A nanobody against a desulfoferrodoxin family protein

The starting design was a nanobody of 124 residues, modelled with its binding loops laid across a desulfoferrodoxin family protein from Eubacteriales. Every structure and every change in binding described here was computed, and none was measured in the lab.

The target: MLHTQFYVCPVCGNVIYAAGEGAFNCCGISLPPLQPEEPDEAHFMHLELVDGERYVRIAHPMTKSHYISFFACVTSDRVILTKLYPEQNPEVCLPMRGHGWIYAYCNQHGLFRVHV

The starting nanobody: QVQLQESGGGLVQAGESLRLSCAASGGTSKLQVMGWFRQAPGKEREFVASIIIVVDLPYAMDFVKGRFTISRDNSKNTLYLQMNSLKPEDTAVYYCAAGRHYLITTDEESFAYWGQGTQVTVSS

In silico complex, binder last:
């Protein structure tokens, strides 16, 4: 698997990912890497196969103050990130082949991942 | 369960200073933000200031900028609000609040944990 780290700016909401360790700044702030966790009940990822792609959904608010900010998948050679915004459905279809990690970031509760 | 306890409120004259404290206990390791809100009689509760813990980033509303300073003692899990040059319009109940959100926001719905409040009264 690619050694991928994610960073979020608490000022502007910008998202940075890197295929390795590094030092990153946004809005004058040195960003720490996000630490992924296993989903709790509120962030459980519902997965199904739809036309050869992985459909991911979380039963989660999508308000301005509380939303799923991005989904990503990481395989041996790819990172695919889909940015979401308030008022969208908390879902994505990821063109993910083979095994890897699926990530979801909640702006209030942090980064979650599951292995597939 | 996170618990927040404010202290340091009281009666002061306009122009004086006051320091509020908020002690956090119980499962505080996942907190990302601590802050202060206030509610004057007959008004809605409003955001005053917050600090994002892991990056030590303070943010305060313009109406208190330069007069109030938010800070935190990491070794004691204690949040402070230093209030200088107090005005009668600063009279309110001051609430400590905390959350797990990693974002600058003034929205009280983002803060999951609340203290019971401490009264600050500024006489002219």
């Amino acid at each position: 698997m690619l050694h991928t780290q994610f960073y979020v700016c608490p000022v502007c909401g910008n998202v940075i990912y890197a295929a390795g360790e590094g030092a990153f700044n946004c809005c004058g702030i040195s960003l720490p890497p996000l630490q992924p966790e296993e989903p709790d009940e509120a962030h459980f990822m519902h997965l199904e196969l739809v036309d050869g792609e992985r459909y991911v959904r979380i039963a989660h608010p999508m308000t301005k103050s509380h939303y799923i900010s991005f989904f990503a998948c990481v395989t041996s050679d790819r990172v695919i990130l889909t940015k979401l915004y308030p008022e969208q459905n908390p879902e994505v279809c990821l063109p993910m082949r083979g095994h890897g990690w699926i990530y979801a970031y909640c702006n209030q509760h942090g980064l979650f991942r599951v292995h597939v | 369960q996170v618990q927040l306890q404010e202290s340091g409120g009281g009666l002061v004259q306009a122009g004086e200073s006051l320091r509020l404290s908020c002690a956090a206990s119980g499962g505080t390791s996942k907190l990302q933000v601590m802050g202060w809100f206030r509610q004057a009689p007959g008004k809605e509760r409003e955001f005053v200031a917050s600090i994002i813990i892991v990056v030590d980033l303070p943010y305060a509303m313009d109406f208190v900028k330069g007069r109030f300073t938010i800070s935190r003692d990491n070794s004691k899990n204690t949040l402070y609000l230093q209030m200088n040059s107090l005005k009668p319009e600063d009279t309110a109940v001051y609430y400590c609040a905390a959350g797990r959100h990693y974002l600058i926001t003034t929205d009280e719905e983002s803060f999951a944990y609340w203290g019971q409040g401490t009264q600050v009264t500024v006489s002219s």

Residues are numbered sequentially along each chain, without an antibody numbering scheme. The site was mostly loops. In the binder's CDR1, K30 formed a salt bridge with target E37. In CDR2, I52 rested on target P10, while V54, V55 and L57 together covered target I29 and P32. In CDR3, H101 lay against target Q108, Y102 against V8 and P10, L103 against P10, and I104 against V11. Y102 and I104 also made backbone-to-backbone hydrogen bonds with target N107 and P10, respectively. Each variant was made from the best design so far and compared with it, and all replacements were in the binder.

With H101N/S110N, both in CDR3, the predicted hold on the target loosened sharply. H101 had leaned on target Q108, and S110 had grazed S65 and Q108. With asparagine at both positions there was no reliable pose, so we had no new contacts to read and could not blame either replacement alone.

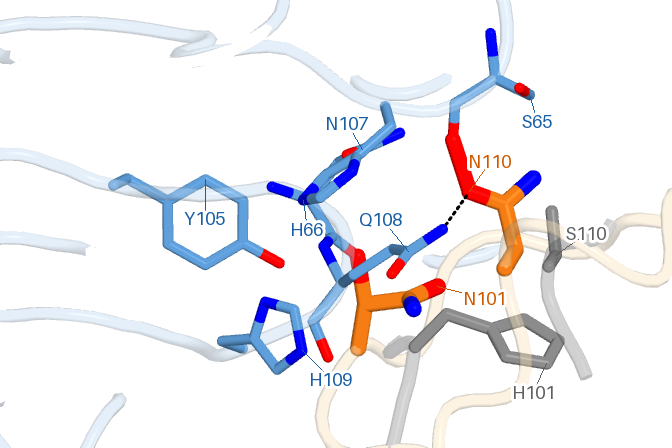
H101N/S110N near target S65, N107 and Q108, with old side chains in gray, new ones in orange and target residues in blue. In every panel, a dashed line is a polar contact in that particular model; the discussion ignores those that don't recur across predictions.

What R100F produced was tighter predicted binding. This CDR3 arginine had only brushed target Q108 and H109, whereas phenylalanine settled against Q108. A flat, rigid ring probably covered the glutamine better than a flexible, charged chain did. This became the best design so far.

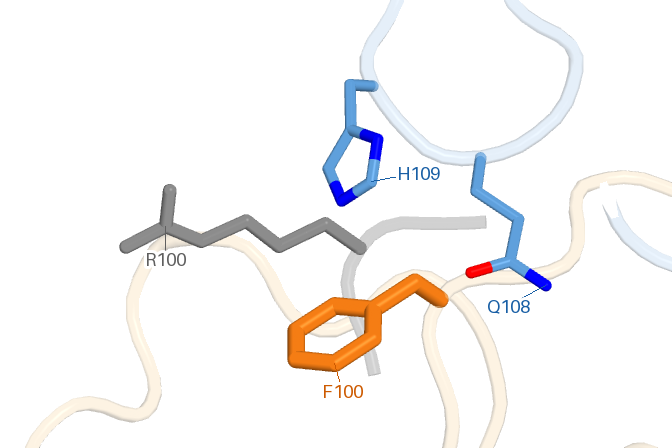
R100F beside target Q108 and H109.

The computed effect of Q32H, in CDR1, was unfavorable for binding. The binder's glutamine had hydrogen-bonded to the backbone of target Q108, and histidine hardly reached that residue. Histidine can make such bonds, but its shorter, stiffer side chain apparently could not place a polar group in the same spot. Q32 stayed.

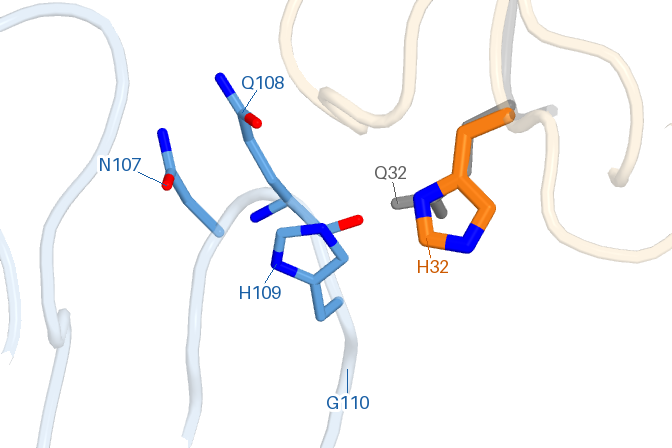
Q32H beside target N107, Q108 and H109.

With L57V/L103V, the modelled grip became much weaker. In CDR2, V57 still lay on target I29, but in CDR3, V103 kept only a glancing contact with target P10. Valine is shorter than leucine and branches closer to the backbone, so either reach or loop shape may have suffered. The pair could not tell us which position mattered, and both leucines stayed.

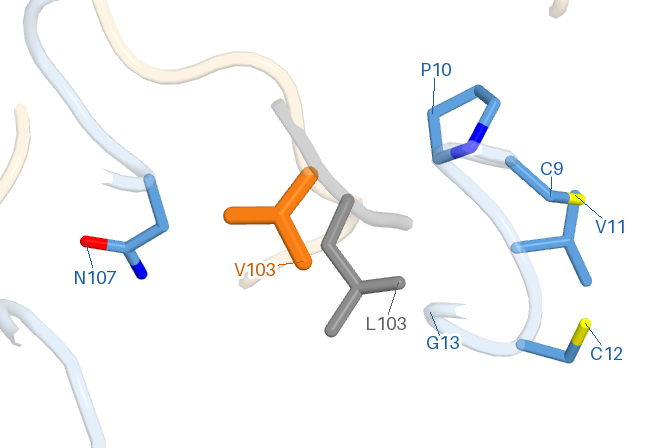
L103V near target P10, V11 and N107.

What F100R/H101R gave was weaker predicted binding. R100 lay on target Q108 and added a hydrogen bond to H109. R101 kept the histidine's contact with target S65, but exchanged a hydrogen bond to N107 for one to the backbone of K64. Undoing the earlier phenylalanine gain may account for the loss, though the second arginine could also have contributed. Neither was kept.

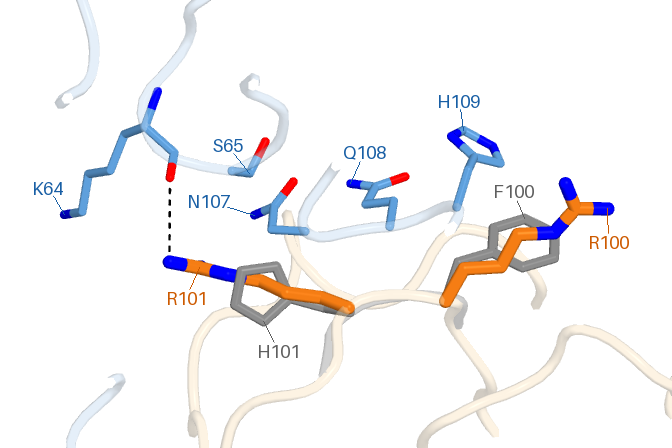
F100R/H101R near target K64, S65, N107, Q108 and H109.

The effect of L103N, in CDR3, was favorable for predicted binding. Leucine had packed against target P10, and asparagine scarcely touched it, so the contacts did not explain the gain. Evidently that packing was dispensable, and a small polar side chain may simply have suited the loop better. N103 joined F100 in the best design so far.

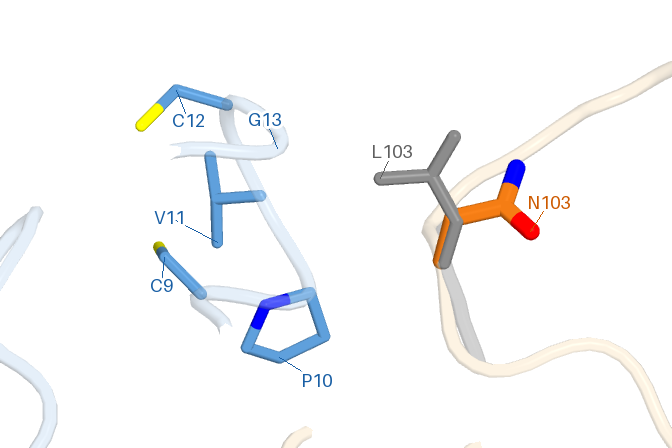
L103N near target P10, V11 and C12.

With F100L, the computed hold loosened greatly. The ring had rested on target Q108, and with leucine no dependable pose emerged. Alongside the arginine result, this suggested that position 100 benefited from a broad aromatic face, and that being hydrophobic was not enough. F100 stayed.

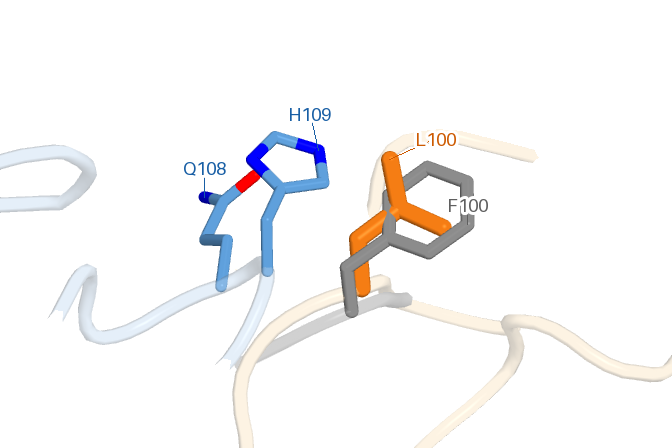
F100L beside target Q108 and H109, with the variant laid onto the earlier design's pose.

What Y102W produced was essentially unaltered binding in the model. Tryptophan kept this CDR3 position's packing on target V8 and P10 and its backbone bond with N107. It also reached target P32 and hydrogen-bonded to the backbone of V8, but the binder's Q32 lost its bond to target Q108. Gains and losses may have cancelled, and tyrosine was retained.

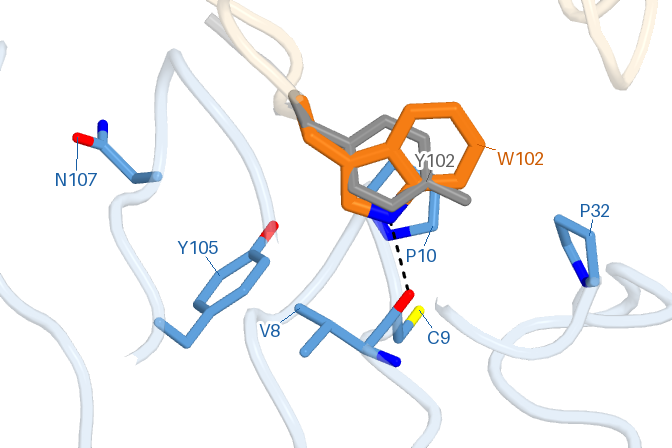
Y102W among target V8, P10, P32 and N107.

The predicted effect of I104R/S110N, both in CDR3, was strongly unfavorable. I104 had paired its backbone with that of target P10, and S110 had lightly touched target S65. The variant had no credible pose. A charge next to a hydrophobic patch could be costly, but S110N had now appeared in both double replacements that lost the pose, so the cause remained open. Neither was carried forward.

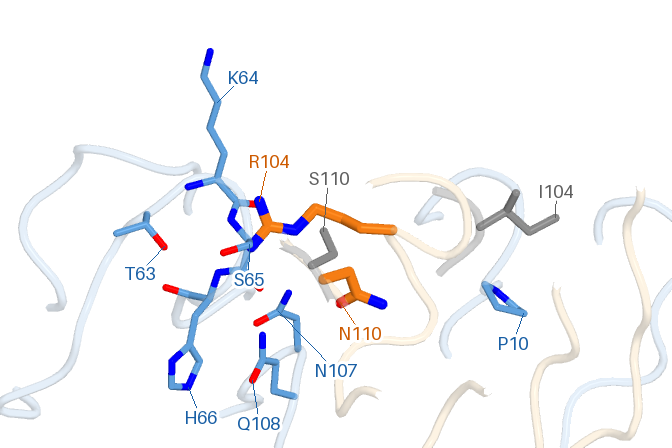
I104R/S110N near target P10, S65 and N107, with the variant laid onto the earlier design's pose.

With I52L/V55I, in CDR2, the hold was predicted to slacken considerably. L52 still sat on target P10, but I55 kept only P32 and no longer covered I29. Farther off, the binder's Q32 lost its bond to target Q108, and Y102 came away from target V8. These conservative changes seem together to have shifted how the nanobody sat, and the original pair stayed.

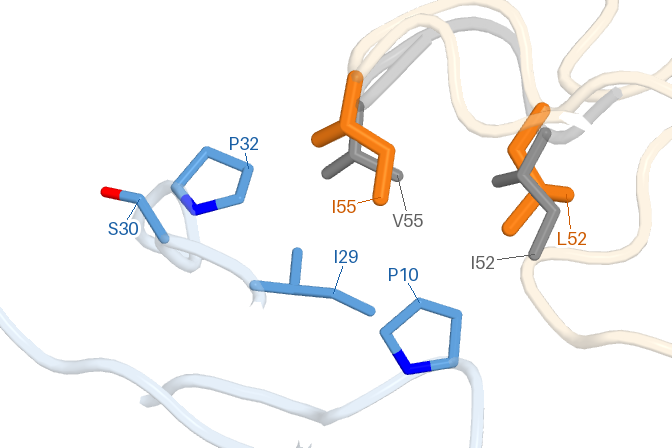
I52L/V55I against target P10, I29 and P32.

What Y102N yielded was far weaker computed binding. Asparagine preserved the backbone bond with target N107 and added a hydrogen bond to Y105, but the packing on V8 and P10 disappeared. A polar bond was apparently poor compensation for uncovering that nonpolar surface, so Y102 remained.

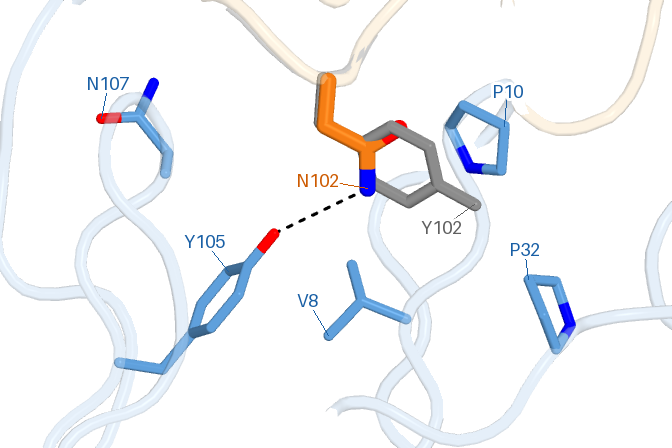
Y102N near target V8, P10, Y105 and N107.

The modelled effect of S110H was very unfavorable for binding. Histidine pressed on target S65, which serine had only grazed. The binder's H101 also gained packing and a hydrogen bond there, and Y102 bonded to the backbone of target V8. These added contacts did not explain the loss, a useful warning against judging a design by how much it touches. Serine was kept.

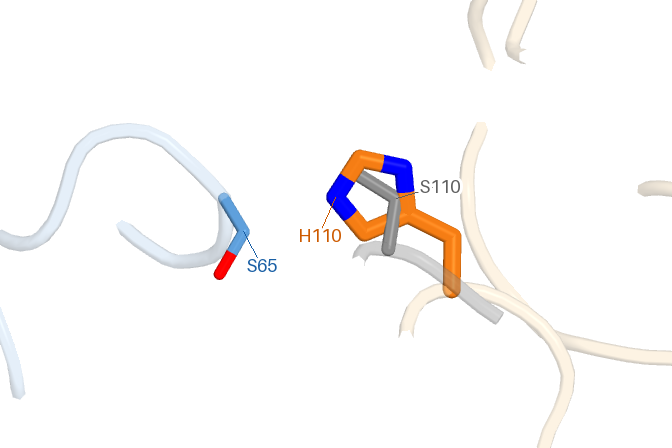
S110H beside target S65.

With S110Q, the predicted hold was about the same. Glutamine also packed on target S65, while the binder's Y102 gained a bond to the backbone of target V8 and lost the one with N107. Size alone therefore could not account for the histidine result, and glutamine's flexibility may have made it easier to accommodate. S110 stayed.

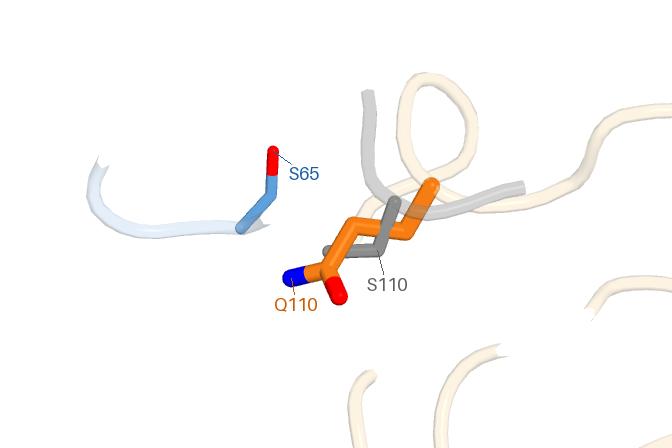
S110Q beside target S65.

What L57F/H101A produced was tighter binding in the prediction. In CDR2, phenylalanine kept leucine's contact with target I29 and extended to V11. In CDR3, alanine skimmed target N107 and Q108 much as histidine had, and nearby N103 gained a hydrogen bond to target N107. Wider hydrophobic coverage and a less crowded CDR3 were both plausible reasons, and this variant could not separate them. Both replacements entered the best design so far.

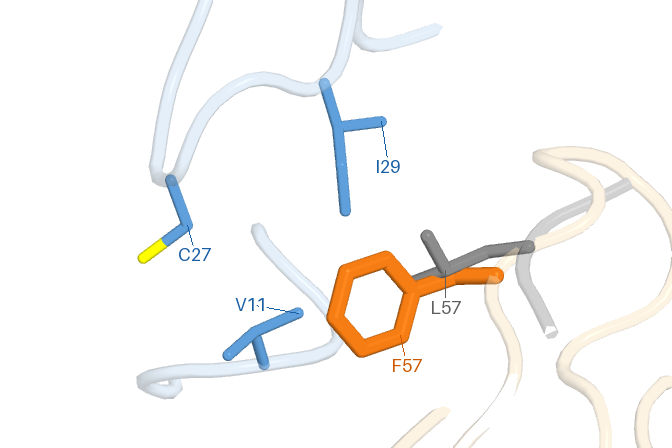
L57F beside target V11, C27 and I29.

The computed effect of V54N/F57P, in CDR2, was heavily unfavorable. N54 hardly met target P32, and P57 gave up the packing on V11 and I29 for faint contact with G28 and I29. The binder seemed to rearrange: its Y59 moved onto target V11 and I29, its D56 made a backbone bond with target S30, and its Q32 lost the bond to target Q108. The substitute contacts apparently could not make up for a polar side chain and a backbone-constraining proline in this hydrophobic stretch. Neither was adopted.

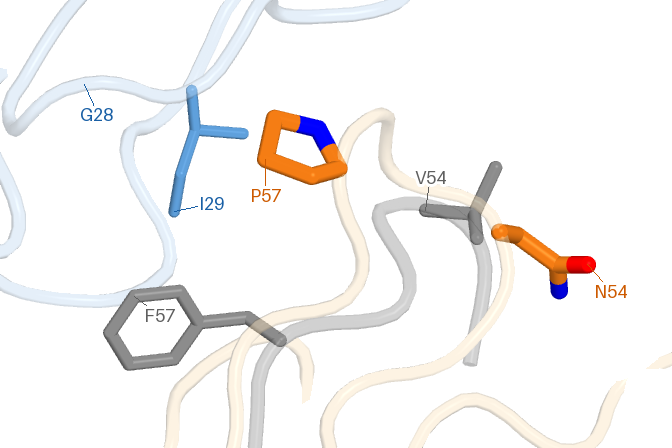
V54N/F57P near target G28 and I29, with the old binder laid onto the new pose.

With Y102S, the expected hold loosened markedly. Serine kept the backbone pairing with target N107 and added hydrogen bonds to Y105 and the N107 backbone, but left V8 and P10 without the ring. The binder's N103 moved against target P10, while its V54 left target P32 and its Q32 lost Q108. As with asparagine, polar bonds did not appear to replace aromatic packing, and tyrosine stayed.

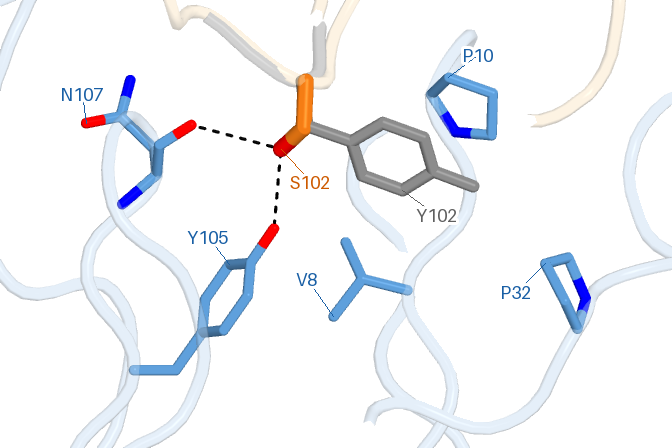
Y102S near target V8, P10, Y105 and N107.

The best design overall thus carried L57F/R100F/H101A/L103N. It had a confidently modelled interface and was predicted to bind far better than the start.

The final nanobody: QVQLQESGGGLVQAGESLRLSCAASGGTSKLQVMGWFRQAPGKEREFVASIIIVVDFPYAMDFVKGRFTISRDNSKNTLYLQMNSLKPEDTAVYYCAAGFAYNITTDEESFAYWGQGTQVTVSS

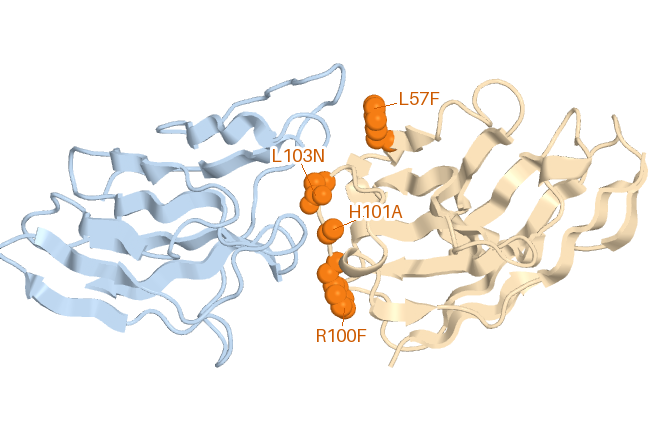
The whole final complex, with the target in pale blue, the binder in pale orange and side chains that differ from the start as orange spheres.

So what did this target want? The predictions favored hydrophobic cover over its V8, P10, V11, I29 and P32. The binder supplied that with I52, V54, V55, F57 and I104, and with a large aromatic at 102, where tyrosine and tryptophan did about equally well. They also favored phenylalanine at binder position 100 against target Q108, glutamine at 32 to reach the Q108 backbone, and asparagine at 103 beside target N107. Alanine sufficed at 101, at least alongside F57, and serine or glutamine at 110. The final interface also included the backbone bonds of Y102 and I104, the salt bridge from binder K30 to target E37, and a hydrogen bond from binder E109 to target S65, though K30 and E109 were never varied.

The predictions argued against small polar residues at binder position 102, leucine or arginine at 100, and histidine at 32 or 110. They also disfavored the paired changes that reduced CDR2's cover of target I29 or P32, and both pairs containing S110N. Extra hydrogen bonds were no dependable guide, especially when hydrophobic packing was given up to make them.